Biochemist: The target is a bacterial CSD domain-containing protein, with this sequence: MRRGVVKWFDEVKGYGYLESESGEEIFVHFSNIEHDKRFKTLVPGAVVEYEAIIGEMGLKAIYVKELDQSVG

The starting nanobody is: EVQLVESGGGLVQPGGSLRLSCAASGRLSSHNRMAWYRQAPGKGRELVAGIFSSGSTNYADSVKGRFTISRDNAKNTLYLQMNSLRPEDTAVYYCAALDLERLRLLSSPLDELFYWGQGTLVTVSS

The predicted pose of the binder on its target:
């Protein structure tokens, strides 16, 4: 289990990318998002924990969860 | 340790422009994200725009097309060009930085991973 940051997420298409601590891009599909909210989406800039594998199109997440961020 | 110092805030008329700067001192790794947040009176702090050291950007819907985030990695300086300013853009603007390599510190509280500036006030009023 590693930590990364959401680069972007397209809520209409249901996918996006994370960036790892070493700058790797990790593909995320909404079906692999662990979420306690109604919609499985990711907020750009949020810190996540994730697990990824090497797929045909590069790194892809098999589990992603947004970590709770207190900004004030 | 990283210190962030914002500048460029002020009073501007609607439709005007301002350019905010944020100078970062100290050591950020080559894999980091910098961002501008803002907090209007009586409201929570919200993301305005973010930029990764790789150059990838994101914007809040409310500022898309009007604001441009950029950075100069050689100077460790973050910028926000704000055009077509509106009264609802009035807020204290904060520079923030996240060193992605510090994400390996799995036991650290998340709020300890972020660096924040002191803020610069932008007032948009006729």
């Amino acid at each position: 289990m590693r930590r990364g940051v959401v680069k972007w997420f397209d809520e209409v298409k249901g996918y996006g990318y994370l960036e790892s601590e070493s700058g790797e891009e990790i593909f995320v599909h909404f079906s692999n998002i662990e979420h306690d909210k109604r919609f499985k989406t990711l907020v750009p800039g949020a810190v996540v924990e994730y697990e990824a594998i090497i797929g045909e199109m590069g790194l892809k997440a098999i589990y992603v969860k947004e970590l709770d961020q207190s900004v004030g | 340790e990283v210190q962030l110092v914002e500048s460029g805030g002020g009073l501007v008329q609607p439709g005007g422009s301002l350019r905010l700067s944020c100078a970062a001192s100290g050591r950020l790794s080559s894999h980091n994200r910098m961002a501008w947040y803002r907090q209007a009176p009586g409201k929570g702090r919200e993301l305005v725009a973010g930029i990764f050291s790789s150059g990838s950007t994101n914007y809040a819907d409310s500022v898309k097309g009007r604001f441009t985030i950029s950075r100069d990695n050689a100077k460790n300086t973050l910028y926000l060009q704000m055009n077509s300013l509106r009264p609802e853009d009035t807020a204290v603007y904060y520079c923030a930085a996240l060193d992605l390599e510090r994400l390996r510190l799995l036991s650290s509280p998340l709020d300890e991973l972020f660096y924040w500036g002191q803020g610069t006030l932008v007032t948009v009023s006729s």

Structural biologist: Every structure and effect here is computed, and none is measured.

Biochemist: Numbering sequentially along each chain, would the nanobody bind better or worse after L105→A in its CDR3 loop?

Structural biologist: Neither, it is predicted to be similar. The starting design has no reliable placement on the target, and in the mutant the alanine only grazes target R3. We keep the leucine.

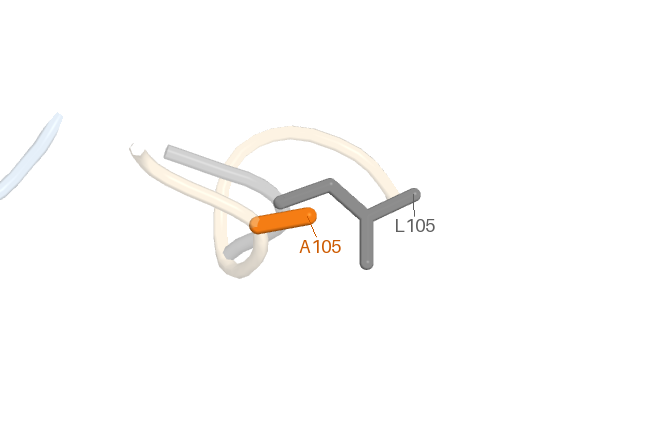
Close-up of L105→A, with the old side chain gray and the new one orange; target residues, blue in close-ups, are too distant to be drawn here. These views use one predicted model apiece and draw its polar contacts as dashes; the discussion ignores those that don't recur across predictions.

Biochemist: Does F52→S, in CDR2, reduce affinity?

Structural biologist: Yes, predicted affinity falls. A large aromatic ring gives way to a small polar group, but neither version docks convincingly, so contacts can't explain the loss. F52 stays.

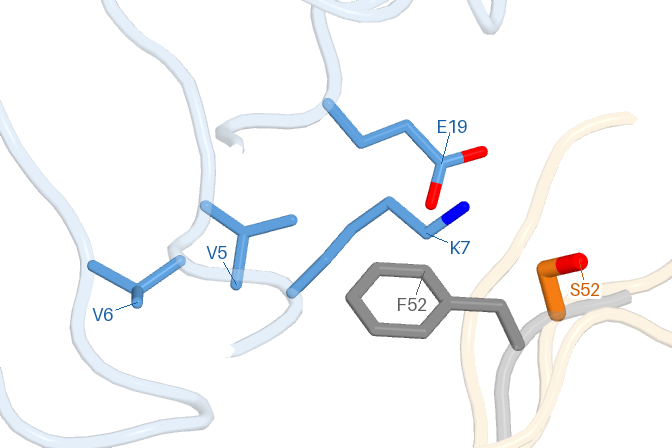
F52→S, with target V5, V6, K7 and E19.

Biochemist: Before I put R33→Y in CDR1 on the order sheet, does it hurt binding?

Structural biologist: No, it's essentially neutral in the prediction. With either the charged or the aromatic side chain, the binder's placement is uncertain. The starting sequence remains the best design so far.

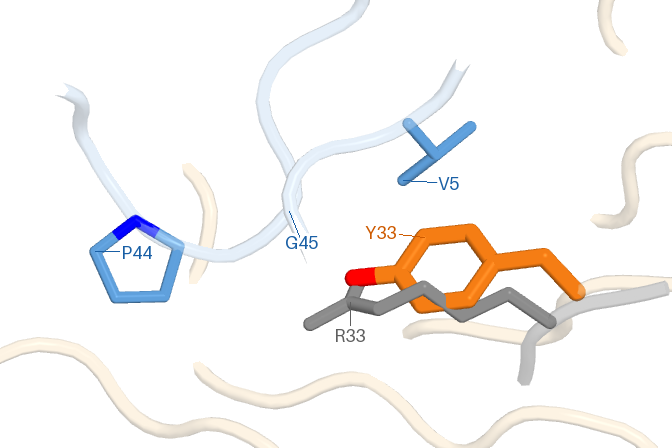
R33→Y, with target V5, P44 and G45.

Biochemist: What happens to binding when CDR3 carries E101→R?

Structural biologist: Predicted binding improves, and we carry this change forward. The complex now has a credible arrangement, with the arginine just brushing target E21. So light a contact suggests that the benefit comes from removing a negative charge near that glutamate.

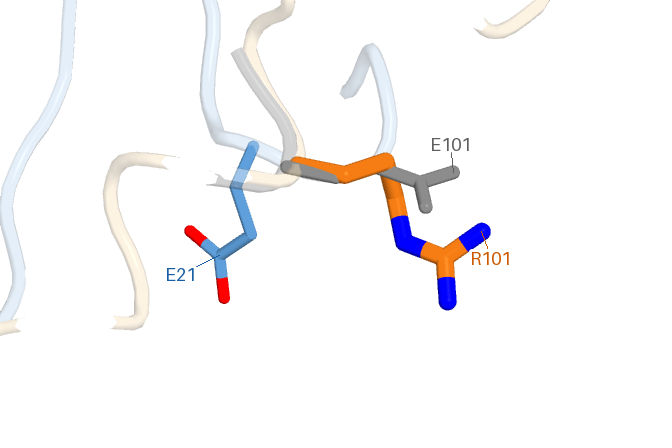
E101→R, with target E21.

Biochemist: Would that design bind better or worse after F52→H?

Structural biologist: Far worse, by the prediction. In the best design so far, binder F52 rests against target V5, K7 and E19, whereas the mutant has no dependable placement. Histidine is smaller and more polar, and probably a poor match for the valine and the carbon stems of those charged residues.

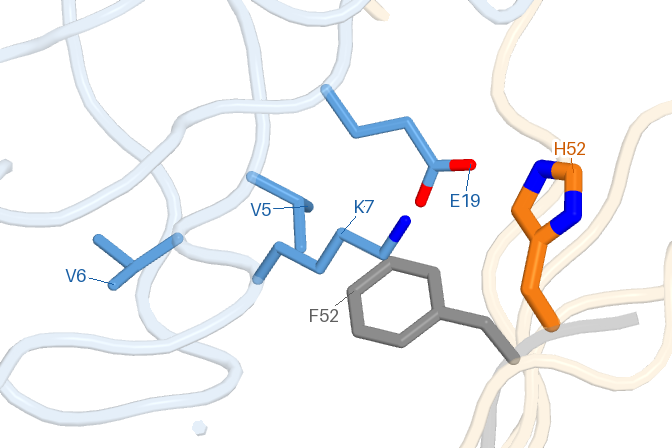
F52→H, with target V5, V6, K7 and E19.

Biochemist: Does L103→A, in CDR3, reduce affinity?

Structural biologist: Yes, the computed drop is large. The leucine lies against target R3, G4 and V47, and with alanine the complex becomes uncertain. Glycine has no side chain, so it plausibly leaves a hollow that leucine fills and a methyl group cannot.

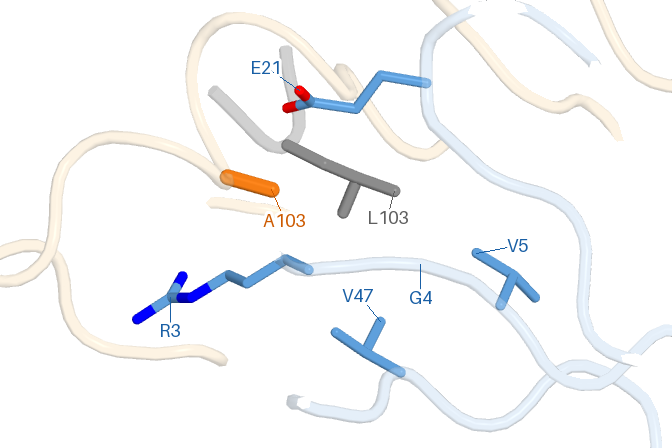
L103→A, with target R3, G4, V5, E21 and V47.

Biochemist: Before I order L110→V, further along CDR3, does it hurt binding?

Structural biologist: No, it's predicted to help greatly, and this becomes the best design so far. Valine keeps the leucine's contacts with target V47 and L67 and adds Q69. Binder L103 also reaches target E21, and the backbones of binder L105 and S108 gain hydrogen bonds to target R3. The shorter hydrophobic side chain may let the whole loop settle more closely.

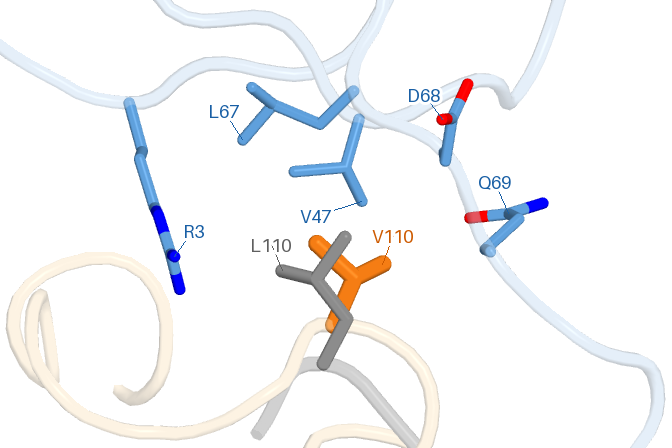
L110→V, with target R3, V47, L67, D68 and Q69.

Biochemist: What happens with R33→Y in this background?

Structural biologist: Modelled binding deteriorates sharply, so R33 stays. Arginine touches target G45; tyrosine adds V5, and binder N58 gains hydrogen bonds to the target backbone at V6 and K7. But binder H31 loses its hydrogen bond to target S22, while binder S56 and L100 leave target K7 and V5, respectively. The ring seems to shift the binder, a cost that may have been hidden while there was no settled interface to disturb.

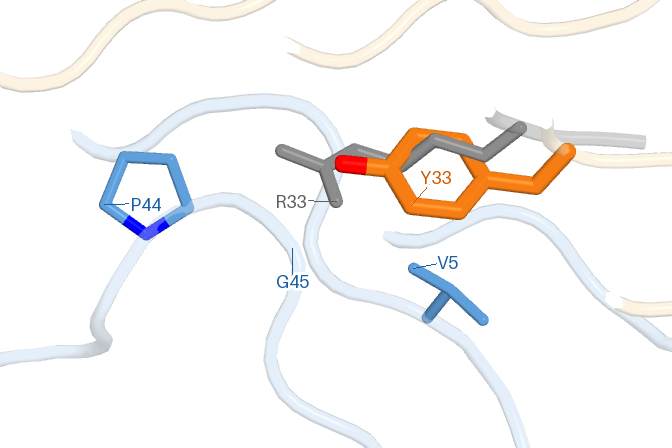
R33→Y, with target V5, P44 and G45.

Biochemist: Would binding be better or worse after F52→T?

Structural biologist: Much worse, the prediction says. Where the ring covers target V5, K7 and E19, threonine only skims E19. Binder S56 also leaves target K7, binder R104 loses its salt bridge to target E21, and binder D111 loses a hydrogen bond to target S70. The phenylalanine apparently supports contacts well beyond its own.

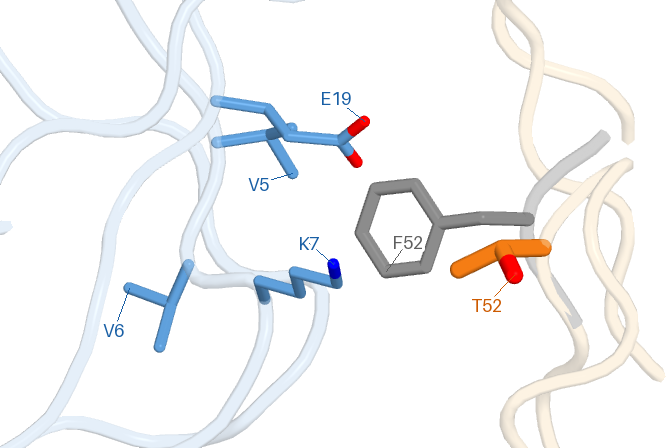
F52→T, with target V5, V6, K7 and E19.

Biochemist: Does R101→N reduce affinity?

Structural biologist: No, expected affinity is about the same, and we keep arginine. Both side chains make only glancing contact with target E21. Since a neutral residue does as well, avoiding glutamate here probably matters more than supplying a positive charge.

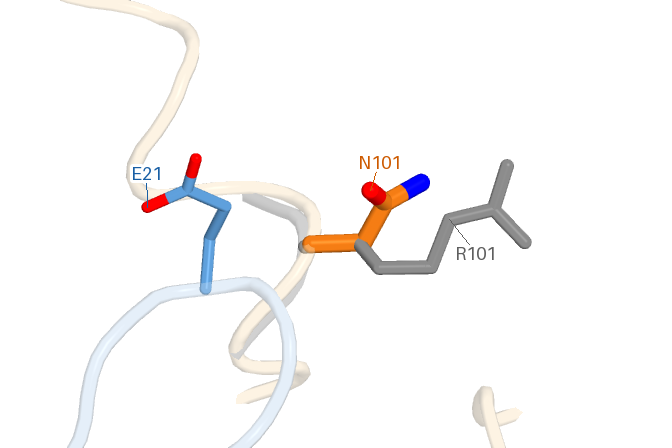
R101→N, with target E21.

Biochemist: Before S108→G in CDR3 goes on the order sheet, does it hurt?

Structural biologist: Yes, predicted binding suffers. The serine's backbone hydrogen bond to target R3 fades to a faint touch, and the salt bridge from binder R104 to target E21 goes too. Glycine has the same backbone bonding groups, so I suspect its flexibility loosens the loop.

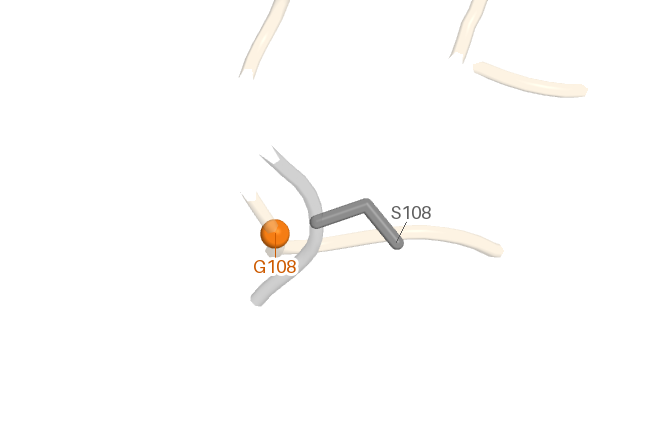
S108→G, with no target residue near enough to be drawn.

Biochemist: What happens when the binder carries F52→Y?

Structural biologist: Computed binding falls steeply. Tyrosine keeps the contacts with target V5, K7 and E19 and even adds a hydrogen bond to the V6 backbone, though binder S56 loses touch with target K7. Those contacts don't account for so large a drop. Perhaps fitting the hydroxyl into this spot costs more than its bond repays.

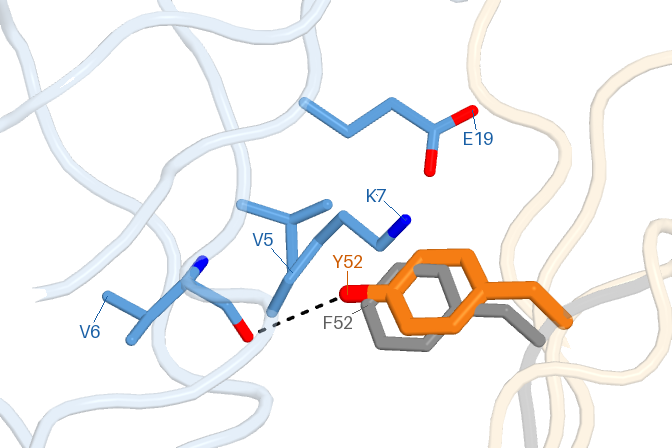
F52→Y, with target V5, V6, K7 and E19.

Biochemist: Would the nanobody bind better or worse after S56→T, in CDR2?

Structural biologist: Better, as modelled, which makes this mutant the best design so far. Both residues lean on target K7, so the contacts offer no clear reason. Threonine's extra methyl may fit the lysine's carbon chain more snugly, or steady CDR2.

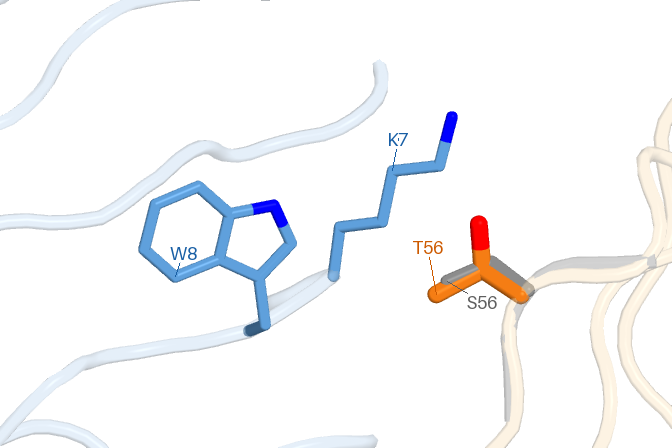
S56→T, with target K7 and W8.

Biochemist: Does going back with V110→L reduce affinity now?

Structural biologist: Yes, it greatly reduces predicted affinity, so valine stays. Leucine still meets target L67 and Q69 but loses V47. Hydrogen bonds also vanish between the binder's S108 backbone and target R3, and between binder D111 and the target's S70 backbone. Again, the longer side chain appears to keep CDR3 from seating well.

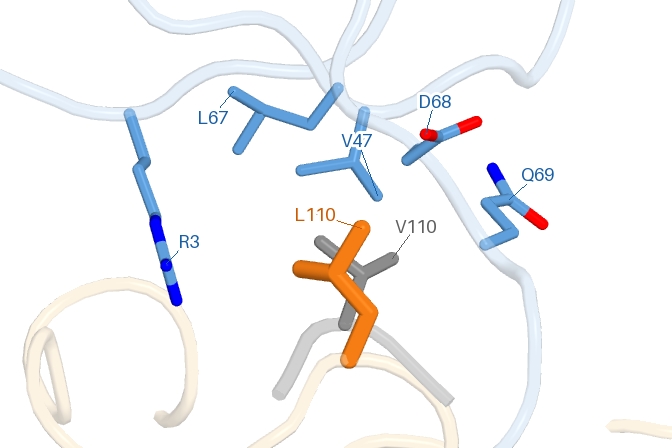
V110→L, with target R3, V47, L67, D68 and Q69.

Biochemist: Before I order L100→I in CDR3, tell me, does it hurt binding?

Structural biologist: Yes, badly, according to the prediction. Leucine contacts target V5, E19 and E21, and isoleucine misses E19. Binder F52 loses that glutamate too, and binder H31 gives up its packing and hydrogen bond with target S22. The two side chains are the same size, so branching next to the backbone is the likely problem.

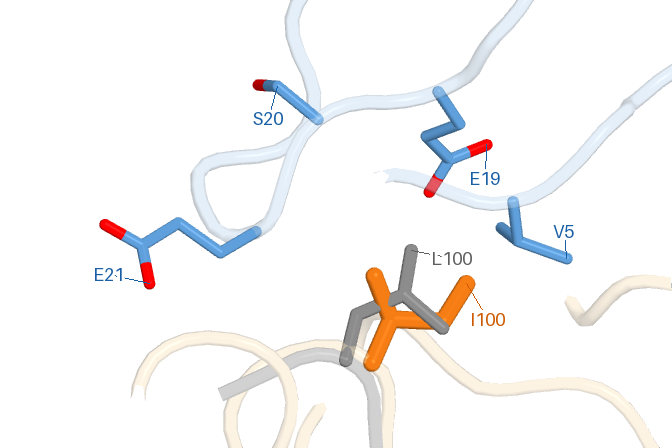
L100→I, with target V5, E19, S20 and E21.

Biochemist: What happens to binding with L103→Q?

Structural biologist: It's expected to deteriorate severely. Leucine sits among target R3, G4, E21 and V47, while the glutamine mutant can't be placed with confidence. Taken with the alanine result, this suggests that the site needs both bulk and hydrophobic character.

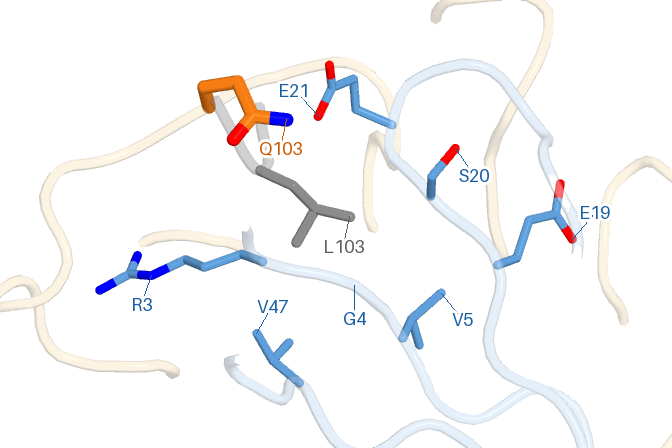
L103→Q laid onto the earlier design's pose, with target R3, G4, V5, E19, S20, E21 and V47.

Biochemist: Would binding be better or worse after R104→H, next door?

Structural biologist: Worse, on the prediction. Arginine lies along target E21 and forms a salt bridge with it, whereas histidine offers only a backbone hydrogen bond. Binder L103 gains contact with target V5, but that apparently can't compensate for trading a long, positive side chain for a shorter, mostly neutral one.

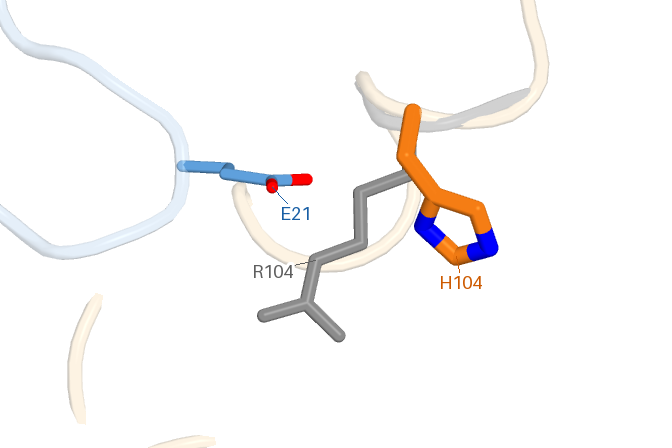
R104→H, with target E21.

Biochemist: Does L106→E, also in CDR3, reduce affinity?

Structural biologist: No, it leaves computed affinity about level, and we keep leucine. Either residue rests against target R3 and hydrogen-bonds to it through the backbone, which may be why the side chain matters little. Binder N58 gains a hydrogen bond to the target's K7 backbone, without evident benefit.

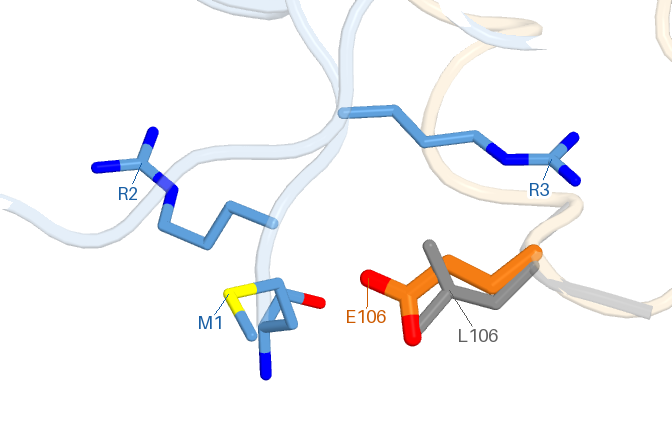
L106→E, with target M1, R2 and R3.

Biochemist: Before I put H31→R in CDR1 on the order sheet, does it hurt?

Structural biologist: Yes, modelled binding weakens. Both residues touch target S22 and G23, but arginine trades histidine's hydrogen bond to the S22 backbone for a salt bridge with target E19. Meanwhile, binder F52 and L100 lose contact with target E19 and E21, respectively. The new charge pair may form at the expense of that packing.

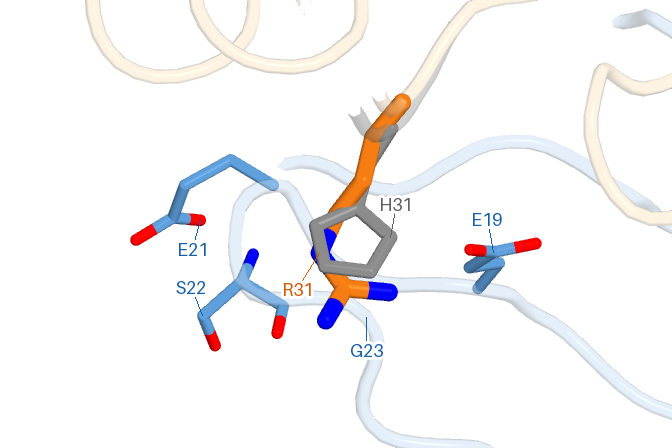
H31→R, with target E19, E21, S22 and G23.

Biochemist: Which design comes out best overall?

Structural biologist: The one combining E101→R, L110→V and S56→T. It is predicted to bind far better than the start, with a confidently modelled interface. Its sequence is: EVQLVESGGGLVQPGGSLRLSCAASGRLSSHNRMAWYRQAPGKGRELVAGIFSSGTTNYADSVKGRFTISRDNAKNTLYLQMNSLRPEDTAVYYCAALDLRRLRLLSSPVDELFYWGQGTLVTVSS

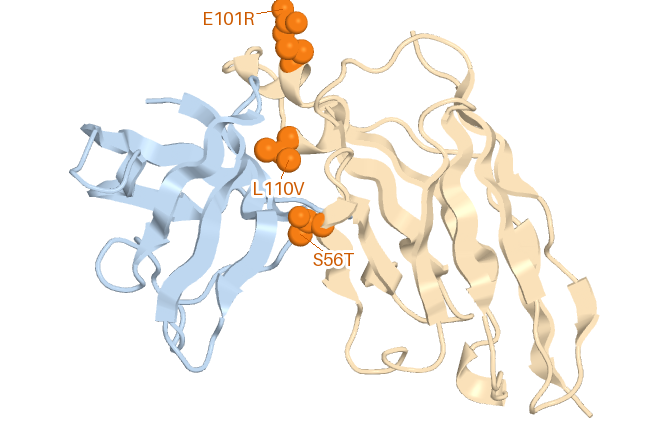
The whole final complex, with the target pale blue, the binder pale orange and the side chains that differ from the start as orange spheres.

Biochemist: So what does this target want from a binder?

Structural biologist: The predictions favor closely fitted hydrophobic side chains on the target's strands. Binder F52 covers target V5, K7 and E19; binder L100 meets target V5, E19 and E21; and binder L103 lies over target G4 and V47. At binder position 110, compact valine suits target V47, L67 and Q69. Even close relatives fare much worse, as with tyrosine at 52, isoleucine at 100 and leucine at 110.

Around that core, they favor threonine at binder position 56 against target K7, histidine at 31 bonding to the target's S22 backbone, and arginine at 104 pairing with target E21. The binder's backbone at 105, 106 and 108 holds target R3. Binder D111 bonds to target S70, and framework residues R45 and W116 touch target V71, though no mutant tests those positions.

On the binder, the predictions argue against glutamate at 101, glycine at 108, tyrosine at 33 once the interface is settled, and small or polar replacements at 52 and 103. They tolerate asparagine at 101 and glutamate at 106. Overall, they favor preserving the existing fit over adding a hydrogen bond or salt bridge that disturbs it.